# Side-chain changes in a minibinder against a response regulator receiver

The target was a response regulator receiver from Burkholderiaceae.

Target sequence: MTPGVKLHRMLIADTTPMIAQGLKLLLNDGSLPVLVGISSCRIELMDRLQHSKTDLLILDPAFVQRDLDLGNMDSIASLSHRFPRLSILLHTTVTDPQLLEKMSKLDRFSIASKADELQDVVQIVRRLLKGETDIMSPKTERMICQARSLRRLLPELYAF

The site combined a largely hydrophobic helical surface with neighboring loops rich in polar and charged residues. The binder, 64 residues long, faced it with two helices.

Starting design: SKELRAKADEFKTAADDFRQTSEELIARAERNGGTKEDIAEAKKQIEMLLSLLQKILNQVIALA

The predicted pose of the binder on its target:
Amino acid sequence: MTPGVKLHRMLIADTTPMIAQGLKLLLNDGSLPVLVGISSCRIELMDRLQHSKTDLLILDPAFVQRDLDLGNMDSIASLSHRFPRLSILLHTTVTDPQLLEKMSKLDRFSIASKADELQDVVQIVRRLLKGETDIMSPKTERMICQARSLRRLLPELYAF
Amino acid sequence: SKELRAKADEFKTAADDFRQTSEELIARAERNGGTKEDIAEAKKQIEMLLSLLQKILNQVIALA
Repeated sequence: MTPGVKLHRMLIADTTPMIAQGLKLLLNDGSLPVLVGISSCRIELMDRLQHSKTDLLILDPAFVQRDLDLGNMDSIASLSHRFPRLSILLHTTVTDPQLLEKMSKLDRFSIASKADELQDVVQIVRRLLKGETDIMSPKTERMICQARSLRRLLPELYAF
Repeated sequence: SKELRAKADEFKTAADDFRQTSEELIARAERNGGTKEDIAEAKKQIEMLLSLLQKILNQVIALA
């Protein structure tokens, strides 16, 4: 760790505890200037966000909203309003391109797929800690772009 | 290093338990008449999680 470098505070909130623990181990390997915590439940997460400064949250969407769909993202969207300085990386199993595209339009949210390579996820974390915003991972971008290409090639299937 | 190796062993055990539990859940859903579409989606999500857990385990071992 280089003297004088700002230490960032991160939280991981994931419905699969082993993923949260594993990511914490990999991110705390000394290559990033971070303090990484894990939130055990929604109530503890909200309490931690309210009473401590957190720079980046890696969030499995299901941790705060089980019924995520095109008409209902209110619990996730409200996080950016309640905590305007918080950067959020969604780390999700969602593969539905319409839902991913809607998630990508949320202000101050970035998206990584749980299908992404770990090195891609770690690199996204580095970019977010440097102040970049609204990053989409390679697998997330591929899913959205492939759906858009099909709409252009087969407009008669999607005109209805 | 010894602490990291102990964590890697715990991870391997937990990942093996997760795989076994997930296989049992899928088998139960099949026996209980789950639709082919619902079972396929559950398998897809479980395989994504298992693949990620294996990638995490491999990286933790490499650091140890």

All structures and binding outcomes here were computed, and none was measured in an experiment. Each mutant was built on, and compared with, the best design so far, called the baseline.

## 1. Phe11→Val + Ile56→Met

Phe11→Val + Ile56→Met was predicted to diminish affinity sharply. Binder Phe11, on the first helix, had covered target Met18, Gln21, Gly22 and Leu25, while Ile56, on the second, met target Ile19, Gly22 and Leu118. The mutant could not be placed reliably. Shrinking the ring may have uncovered the surface around Gly22, though the flexible methionine could also have been responsible.

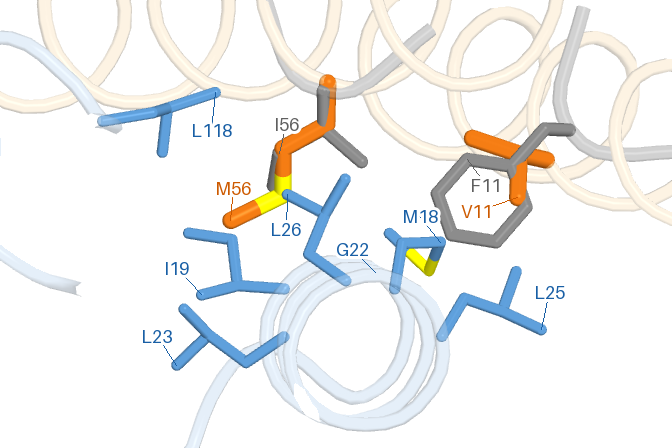
Phe11→Val + Ile56→Met near target Met18, Gly22 and Leu118, with old side chains gray, new ones orange and target residues blue. In every panel, a dashed line is a polar contact in that particular model; the description keeps to bonds found in a majority of the models.

## 2. Met48→Ile

Predicted binding after Met48→Ile was on par with that of the baseline. On the binder's second helix, isoleucine rested against target Thr93, Lys114 and Ala115, just as methionine had. Either hydrophobic shape apparently served at these loops, and the mutation was not kept.

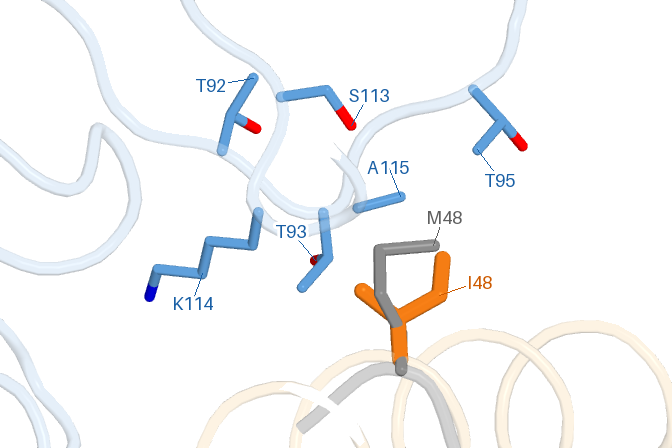
Met48→Ile beside target Thr93, Lys114 and Ala115.

## 3. Leu53→Val

Computationally, the binder carrying Leu53→Val bound comparably to the baseline. Leucine, on the second helix, had touched target Met18 and Ile19, whereas the shorter valine reached only Met18. That suggested this Ile19 contact was dispensable. The baseline stayed unchanged.

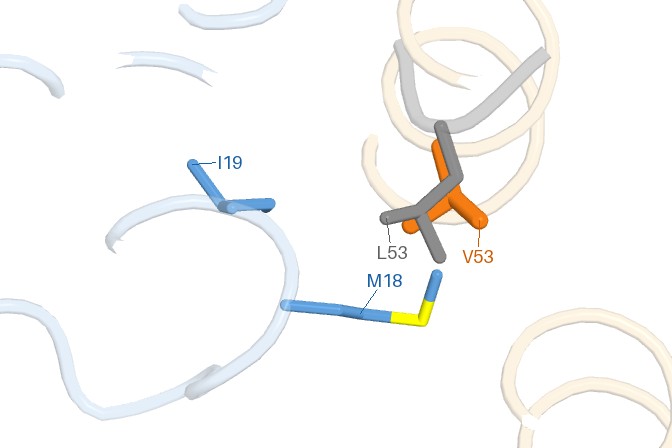
Leu53→Val next to target Met18 and Ile19.

## 4. Lys7→Ile + Lys55→Tyr

Lys7→Ile + Lys55→Tyr seemed to diminish affinity severely in the prediction. Binder Lys7 had leaned on target Leu25 from the first helix. Lys55, on the second, had formed a salt bridge with target Glu117 and lain against Leu118. No dependable complex emerged. Tyrosine could not supply that charge pairing, a plausible cost, but the two mutations were not separated.

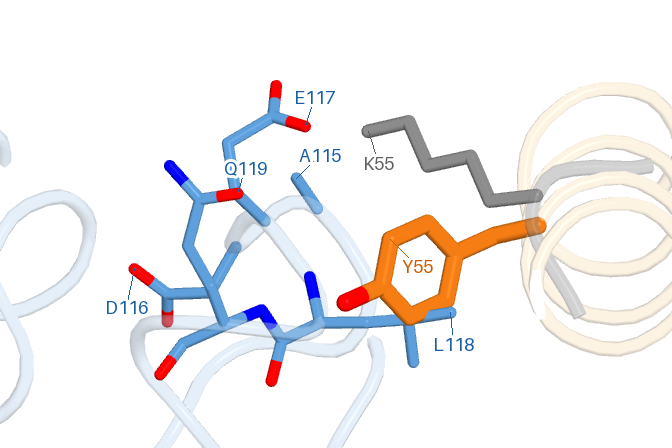
Lys55→Tyr overlaid on the earlier design's pose, near target Asp116, Glu117 and Leu118.

## 5. Leu49→Phe

Modelled binding after Leu49→Phe was far worse than that of the baseline. Leucine had sat on the binder's second helix against target Thr93 and Lys114, and with phenylalanine the binder's position became uncertain. A broad, rigid ring was probably hard to accommodate among these polar loops.

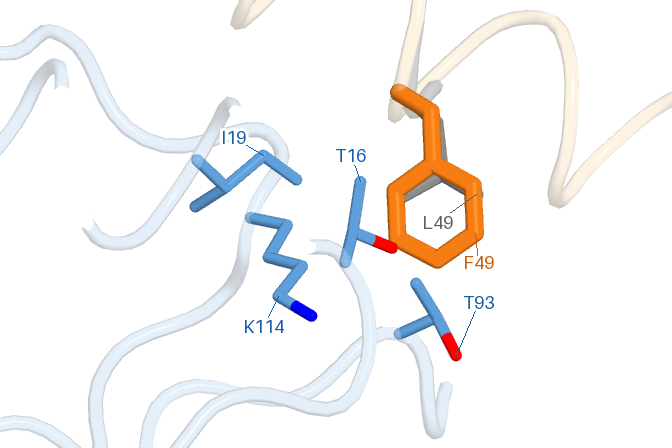
Leu49→Phe among target Thr16, Ile19, Thr93 and Lys114.

## 6. Met48→Gln + Lys55→His

Computationally, the binder carrying Met48→Gln + Lys55→His bound very unfavorably compared with the baseline, and had no convincing placement. Glutamine put an amide where methionine had met target Thr93, Lys114 and Ala115. Histidine, shorter than lysine and mostly neutral, was a poor substitute in the salt bridge to target Glu117. Either change could have caused the drop.

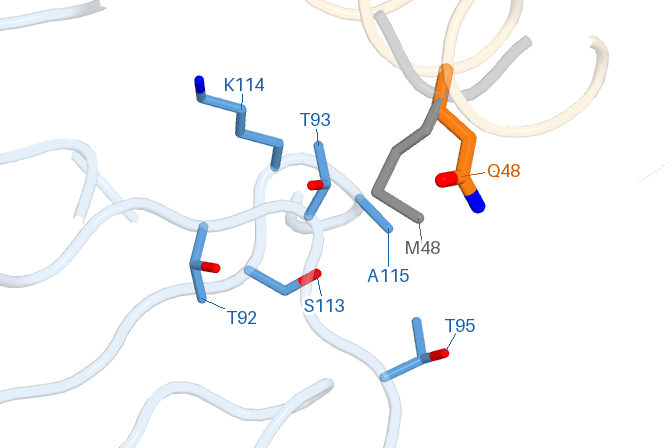
Met48→Gln superimposed on the earlier design's pose, near target Thr93, Lys114 and Ala115.

## 7. Lys44→His + Leu52→Ala

Lys44→His + Leu52→Ala was predicted to diminish affinity greatly. On the second helix, binder Lys44 had hydrogen-bonded to target Thr95, which histidine only grazed. Leu52 had nestled among target Ile19, Lys114 and Leu118, while alanine scarcely reached the first two.

New contacts elsewhere, including hydrogen bonds from binder Gln45 to target Thr93 and binder Lys55 to the backbone of target Ala115, did not compensate. Lost hydrophobic filling, the lost Thr95 bond, or both probably outweighed them.

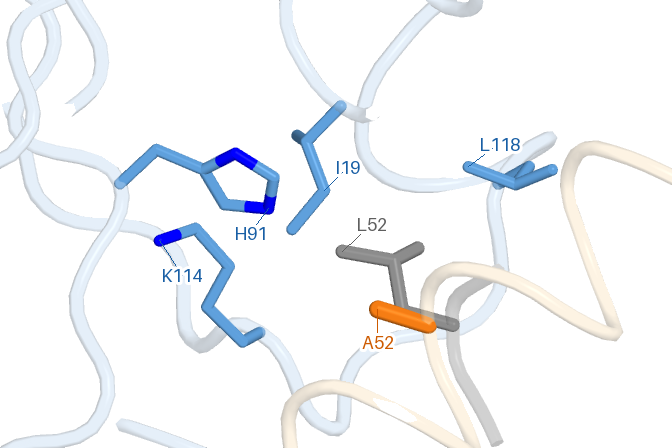
Leu52→Ala facing target Ile19, His91, Lys114 and Leu118.

## 8. Met48→Glu + Leu49→Asp

Predicted binding after Met48→Glu + Leu49→Asp was worse than that of the baseline. Binder Glu48 kept methionine's contact with target Thr93 but lost Lys114 and Ala115. Asp49 left Thr93, touched Ile19, hydrogen-bonded to Thr16 and formed a salt bridge with Lys114, but also came close to the target's Asp14.

Binder Leu52 lost target Leu118, although Ile56 and Val60 found new hydrophobic contacts. Repulsion between the aspartates and the disturbed packing may have cost more than the salt bridge offered.

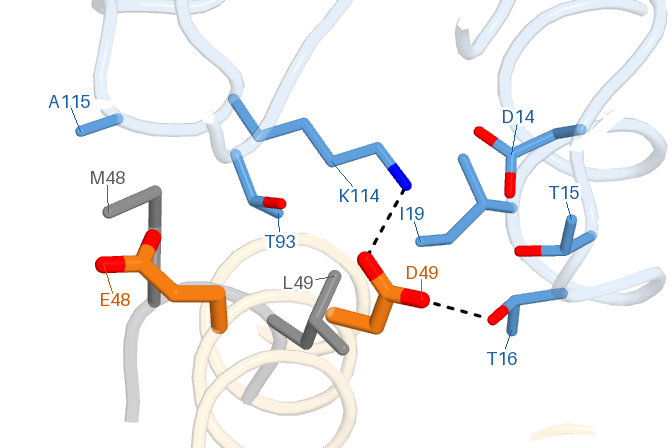
Met48→Glu + Leu49→Asp near target Asp14, Thr16, Thr93 and Lys114.

## 9. Leu52→Lys

Computationally, the binder carrying Leu52→Lys bound far less favorably than the baseline. Leucine had been surrounded by target Ile19, Lys114 and Leu118, and the lysine mutant yielded no trustworthy arrangement. Burying a charge in a greasy pocket, beside another lysine, was the likely penalty.

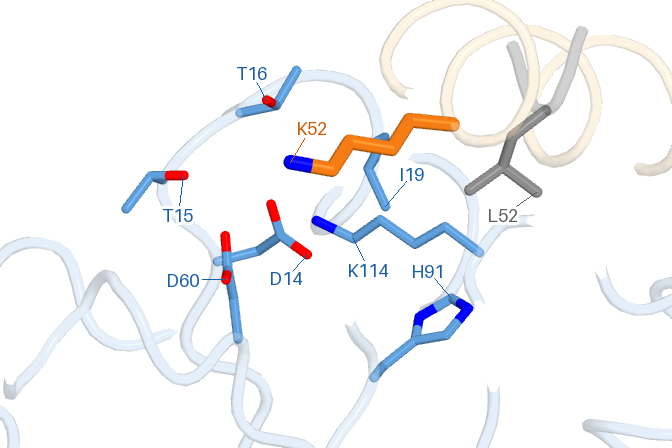
Leu52→Lys laid onto the earlier design's pose, near target Ile19, His91 and Lys114.

## 10. Gln45→Glu + Leu52→Phe

Gln45→Glu + Leu52→Phe seemed to enhance affinity in the prediction. Binder Gln45, on the second helix, had only brushed target Thr93, whereas glutamate lay against it and accepted a hydrogen bond. Phe52 kept leucine's contacts with target Ile19 and Leu118 and, though no longer against Lys114, extended to Leu23, His91 and Val121.

Binder Lys55 left target Leu118 and bonded to the Asp116 backbone, while binder Gln59 and Val60 picked up Leu118 and Leu25, respectively. Either the new polar anchor or the fuller pocket could have helped. Both mutations entered the baseline.

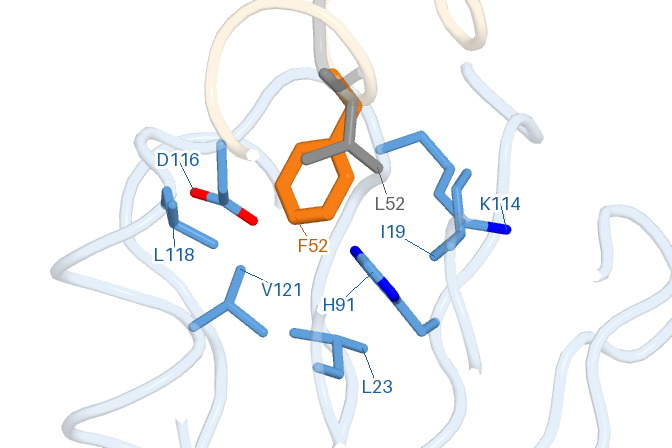
Leu52→Phe among target Ile19, Leu23, His91, Leu118 and Val121.

## 11. Met48→Ile + Leu53→Gln

Modelled binding after Met48→Ile + Leu53→Gln was better than that of the baseline. Binder Ile48 held target Lys114 and Ala115 but let go of Thr93, and Gln53 retained leucine's contacts with Met18 and Ile19. Binder Phe52 gained target Lys114, and Ile56 gained Met18.

Isoleucine alone had made little difference earlier, hinting at glutamine or the combination, but the background had changed and the contacts did not settle it. Both mutations were carried forward.

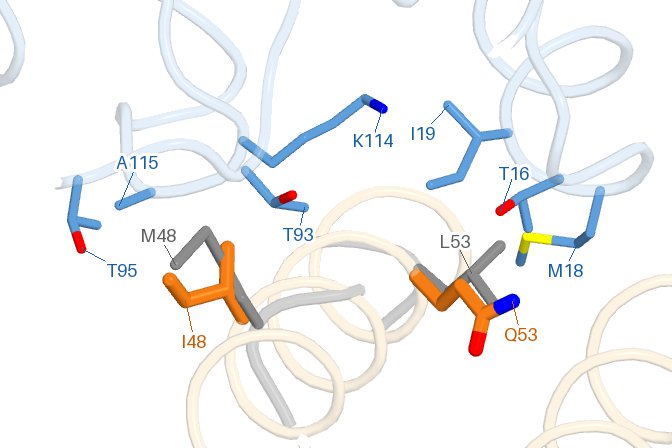
Met48→Ile + Leu53→Gln near target Met18, Ile19, Lys114 and Ala115.

## 12. Lys7→Arg + Phe11→Tyr

Computationally, the binder carrying Lys7→Arg + Phe11→Tyr bound very unfavorably compared with the baseline. Arginine preserved lysine's contact with target Leu25. Tyrosine stayed on target Met18 and Gly22 and hydrogen-bonded to the Met18 backbone, but lost Gln21. Binder Ile56 lost Met18 and, along with Val60, gained target Leu26. The hydroxyl may have disturbed a close fit, though arginine could not be cleared of blame.

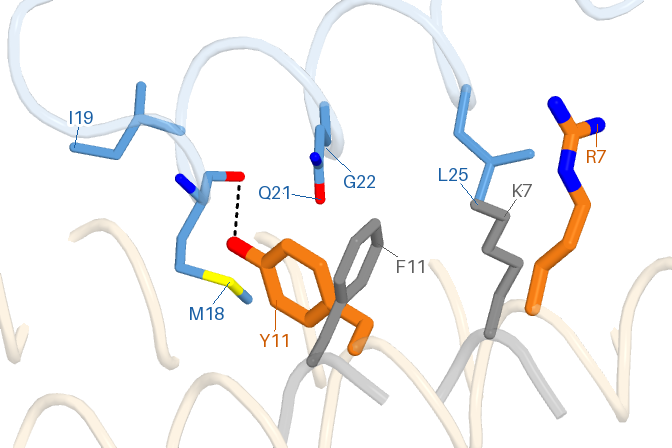
Lys7→Arg + Phe11→Tyr against target Met18, Gln21, Gly22 and Leu25.

## 13. Phe11→Ile

Phe11→Ile was predicted to diminish affinity sharply. Phenylalanine had spanned target Met18, Gln21 and Gly22, but isoleucine touched only Met18. Binder Phe52 also lost target Leu23, and Ile56 lost Met18. Hydrophobicity alone was evidently insufficient. Glycine leaves a flat patch on a helix, and a plain aromatic ring probably covered it best.

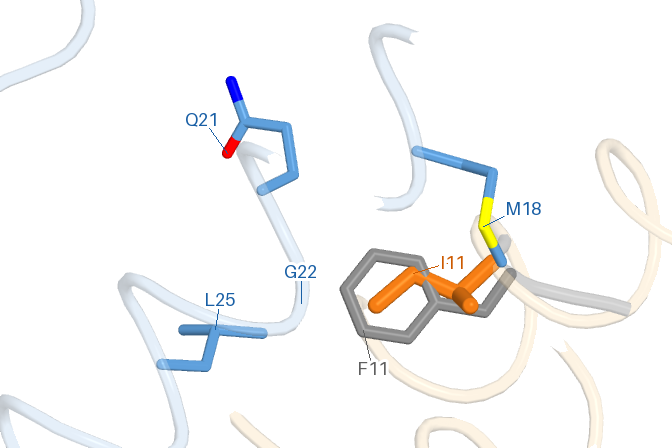
Phe11→Ile beside target Met18, Gln21, Gly22 and Leu25.

## 14. Phe52→Leu

Predicted binding after Phe52→Leu was on par with that of the baseline. Leucine kept target Ile19, Lys114 and Leu118 but gave up Leu23, His91 and Val121. Binder Lys55 returned to Leu118 and lost its Asp116 backbone bond.

The ring's extra reach thus seemed to add little here, which suggested, without proving, that Glu45 had mattered in mutant 10. The baseline retained Phe52.

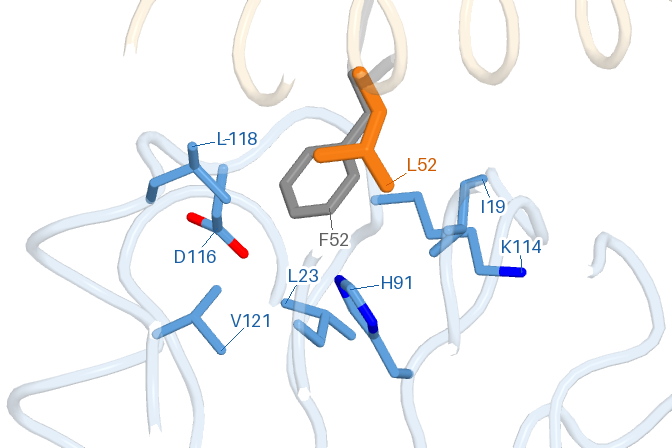
Phe52→Leu among target Ile19, Leu23, His91, Lys114, Leu118 and Val121.

## 15. Leu49→Lys

Computationally, the binder carrying Leu49→Lys bound favorably compared with the baseline. Lysine kept leucine's contact with target Thr93, dropped Lys114 and added a hydrogen bond to Thr15. Its slender chain could apparently pass where a ring fitted poorly, and its positive tip plausibly suited a region near target Asp14 and Asp60 better than aspartate had. This mutant became the baseline.

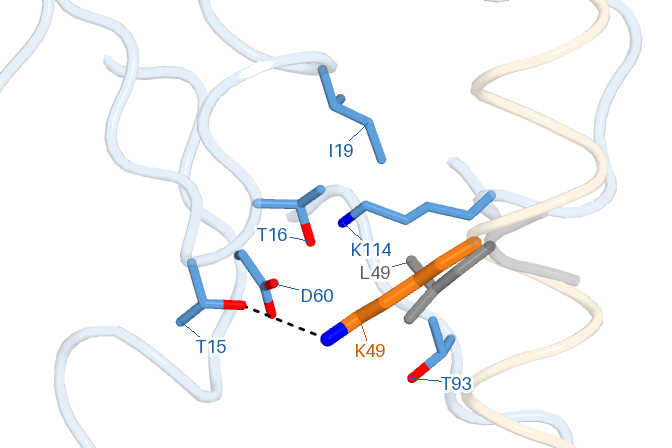
Leu49→Lys near target Thr15, Asp60, Thr93 and Lys114.

## 16. Phe11→Thr + Phe18→Ser

Phe11→Thr + Phe18→Ser seemed to diminish affinity greatly in the prediction. On the binder's first helix, Phe11 had covered target Met18, Gln21, Gly22 and Leu25, and Phe18 had rested on target Thr16. Threonine and serine only skimmed Met18 and Thr16, respectively. Binder Lys49 shifted to Thr16, losing Thr15 and Thr93. The drop fitted the other replacements of Phe11, so the share due to Phe18→Ser remained unknown.

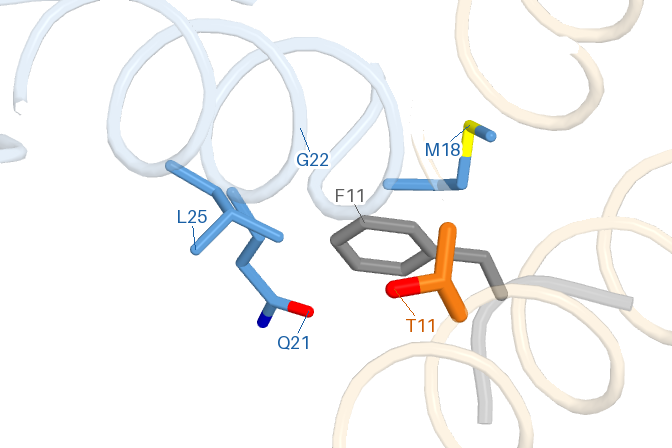
Phe11→Thr facing target Met18, Gln21, Gly22 and Leu25.

## 17. Lys44→Leu + Phe52→Lys

Modelled binding after Lys44→Leu + Phe52→Lys was far worse than that of the baseline, with no credible docking position. Leucine could not reproduce binder Lys44's hydrogen bond to target Thr95. Lysine put a charge where Phe52 had met target Ile19, Leu23, Leu118 and Val121. Since lysine at 52 had been very damaging alone, it may have sufficed here too.

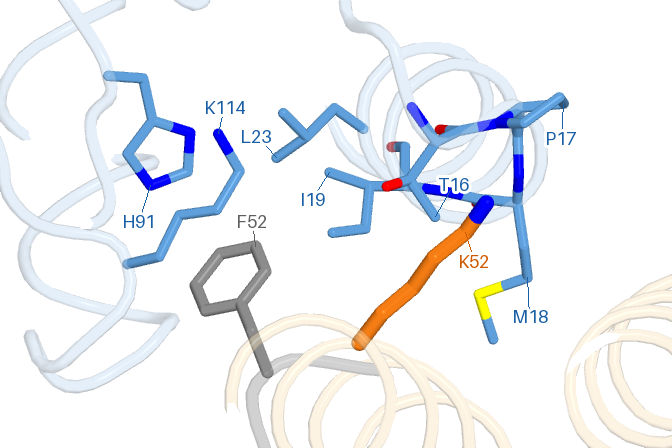
Phe52→Lys overlaid on the earlier design's pose, near target Ile19, Leu23, His91 and Lys114.

## The best design and what the target wanted

Mutant 15 was the best overall, combining Gln45→Glu + Met48→Ile + Leu49→Lys + Leu52→Phe + Leu53→Gln. It was predicted to bind far better than the starting design, with a confidently modelled interface.

Final design: SKELRAKADEFKTAADDFRQTSEELIARAERNGGTKEDIAEAKKEIEIKLSFQQKILNQVIALA

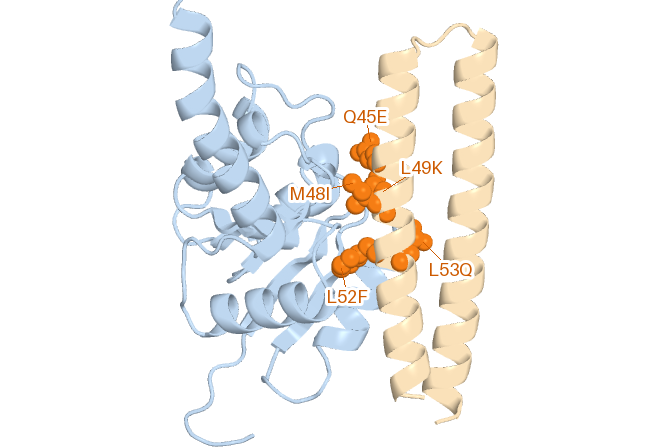
The final complex, with the target pale blue, the binder pale orange and side chains that differ from the start as orange spheres.

The predictions favored two hydrophobic anchors on the binder. Position 11 wanted phenylalanine over target Met18, Gln21, Gly22 and Leu25, and position 52 wanted leucine or phenylalanine between target Ile19 and Leu118. Around them, binder Ile56 lay against the same helical surface, position 48 accepted methionine or isoleucine, and position 53 tolerated leucine, valine or glutamine.

Toward the loops, the predictions favored polar partners: binder Lys49 for target Thr15 and, less certainly, Glu45 for Thr93. Binder Lys44 at target Thr95 and Lys55 at the Ala115 and Asp116 backbone looked worth keeping, although neither was changed alone.

The clearest things to avoid were an aliphatic replacement for Phe11, lysine at 52 and a bulky ring at 49. Paired mutations also cautioned against alanine at 52, polar residues at 11 or 48, and an acid at 49 beside target Asp14.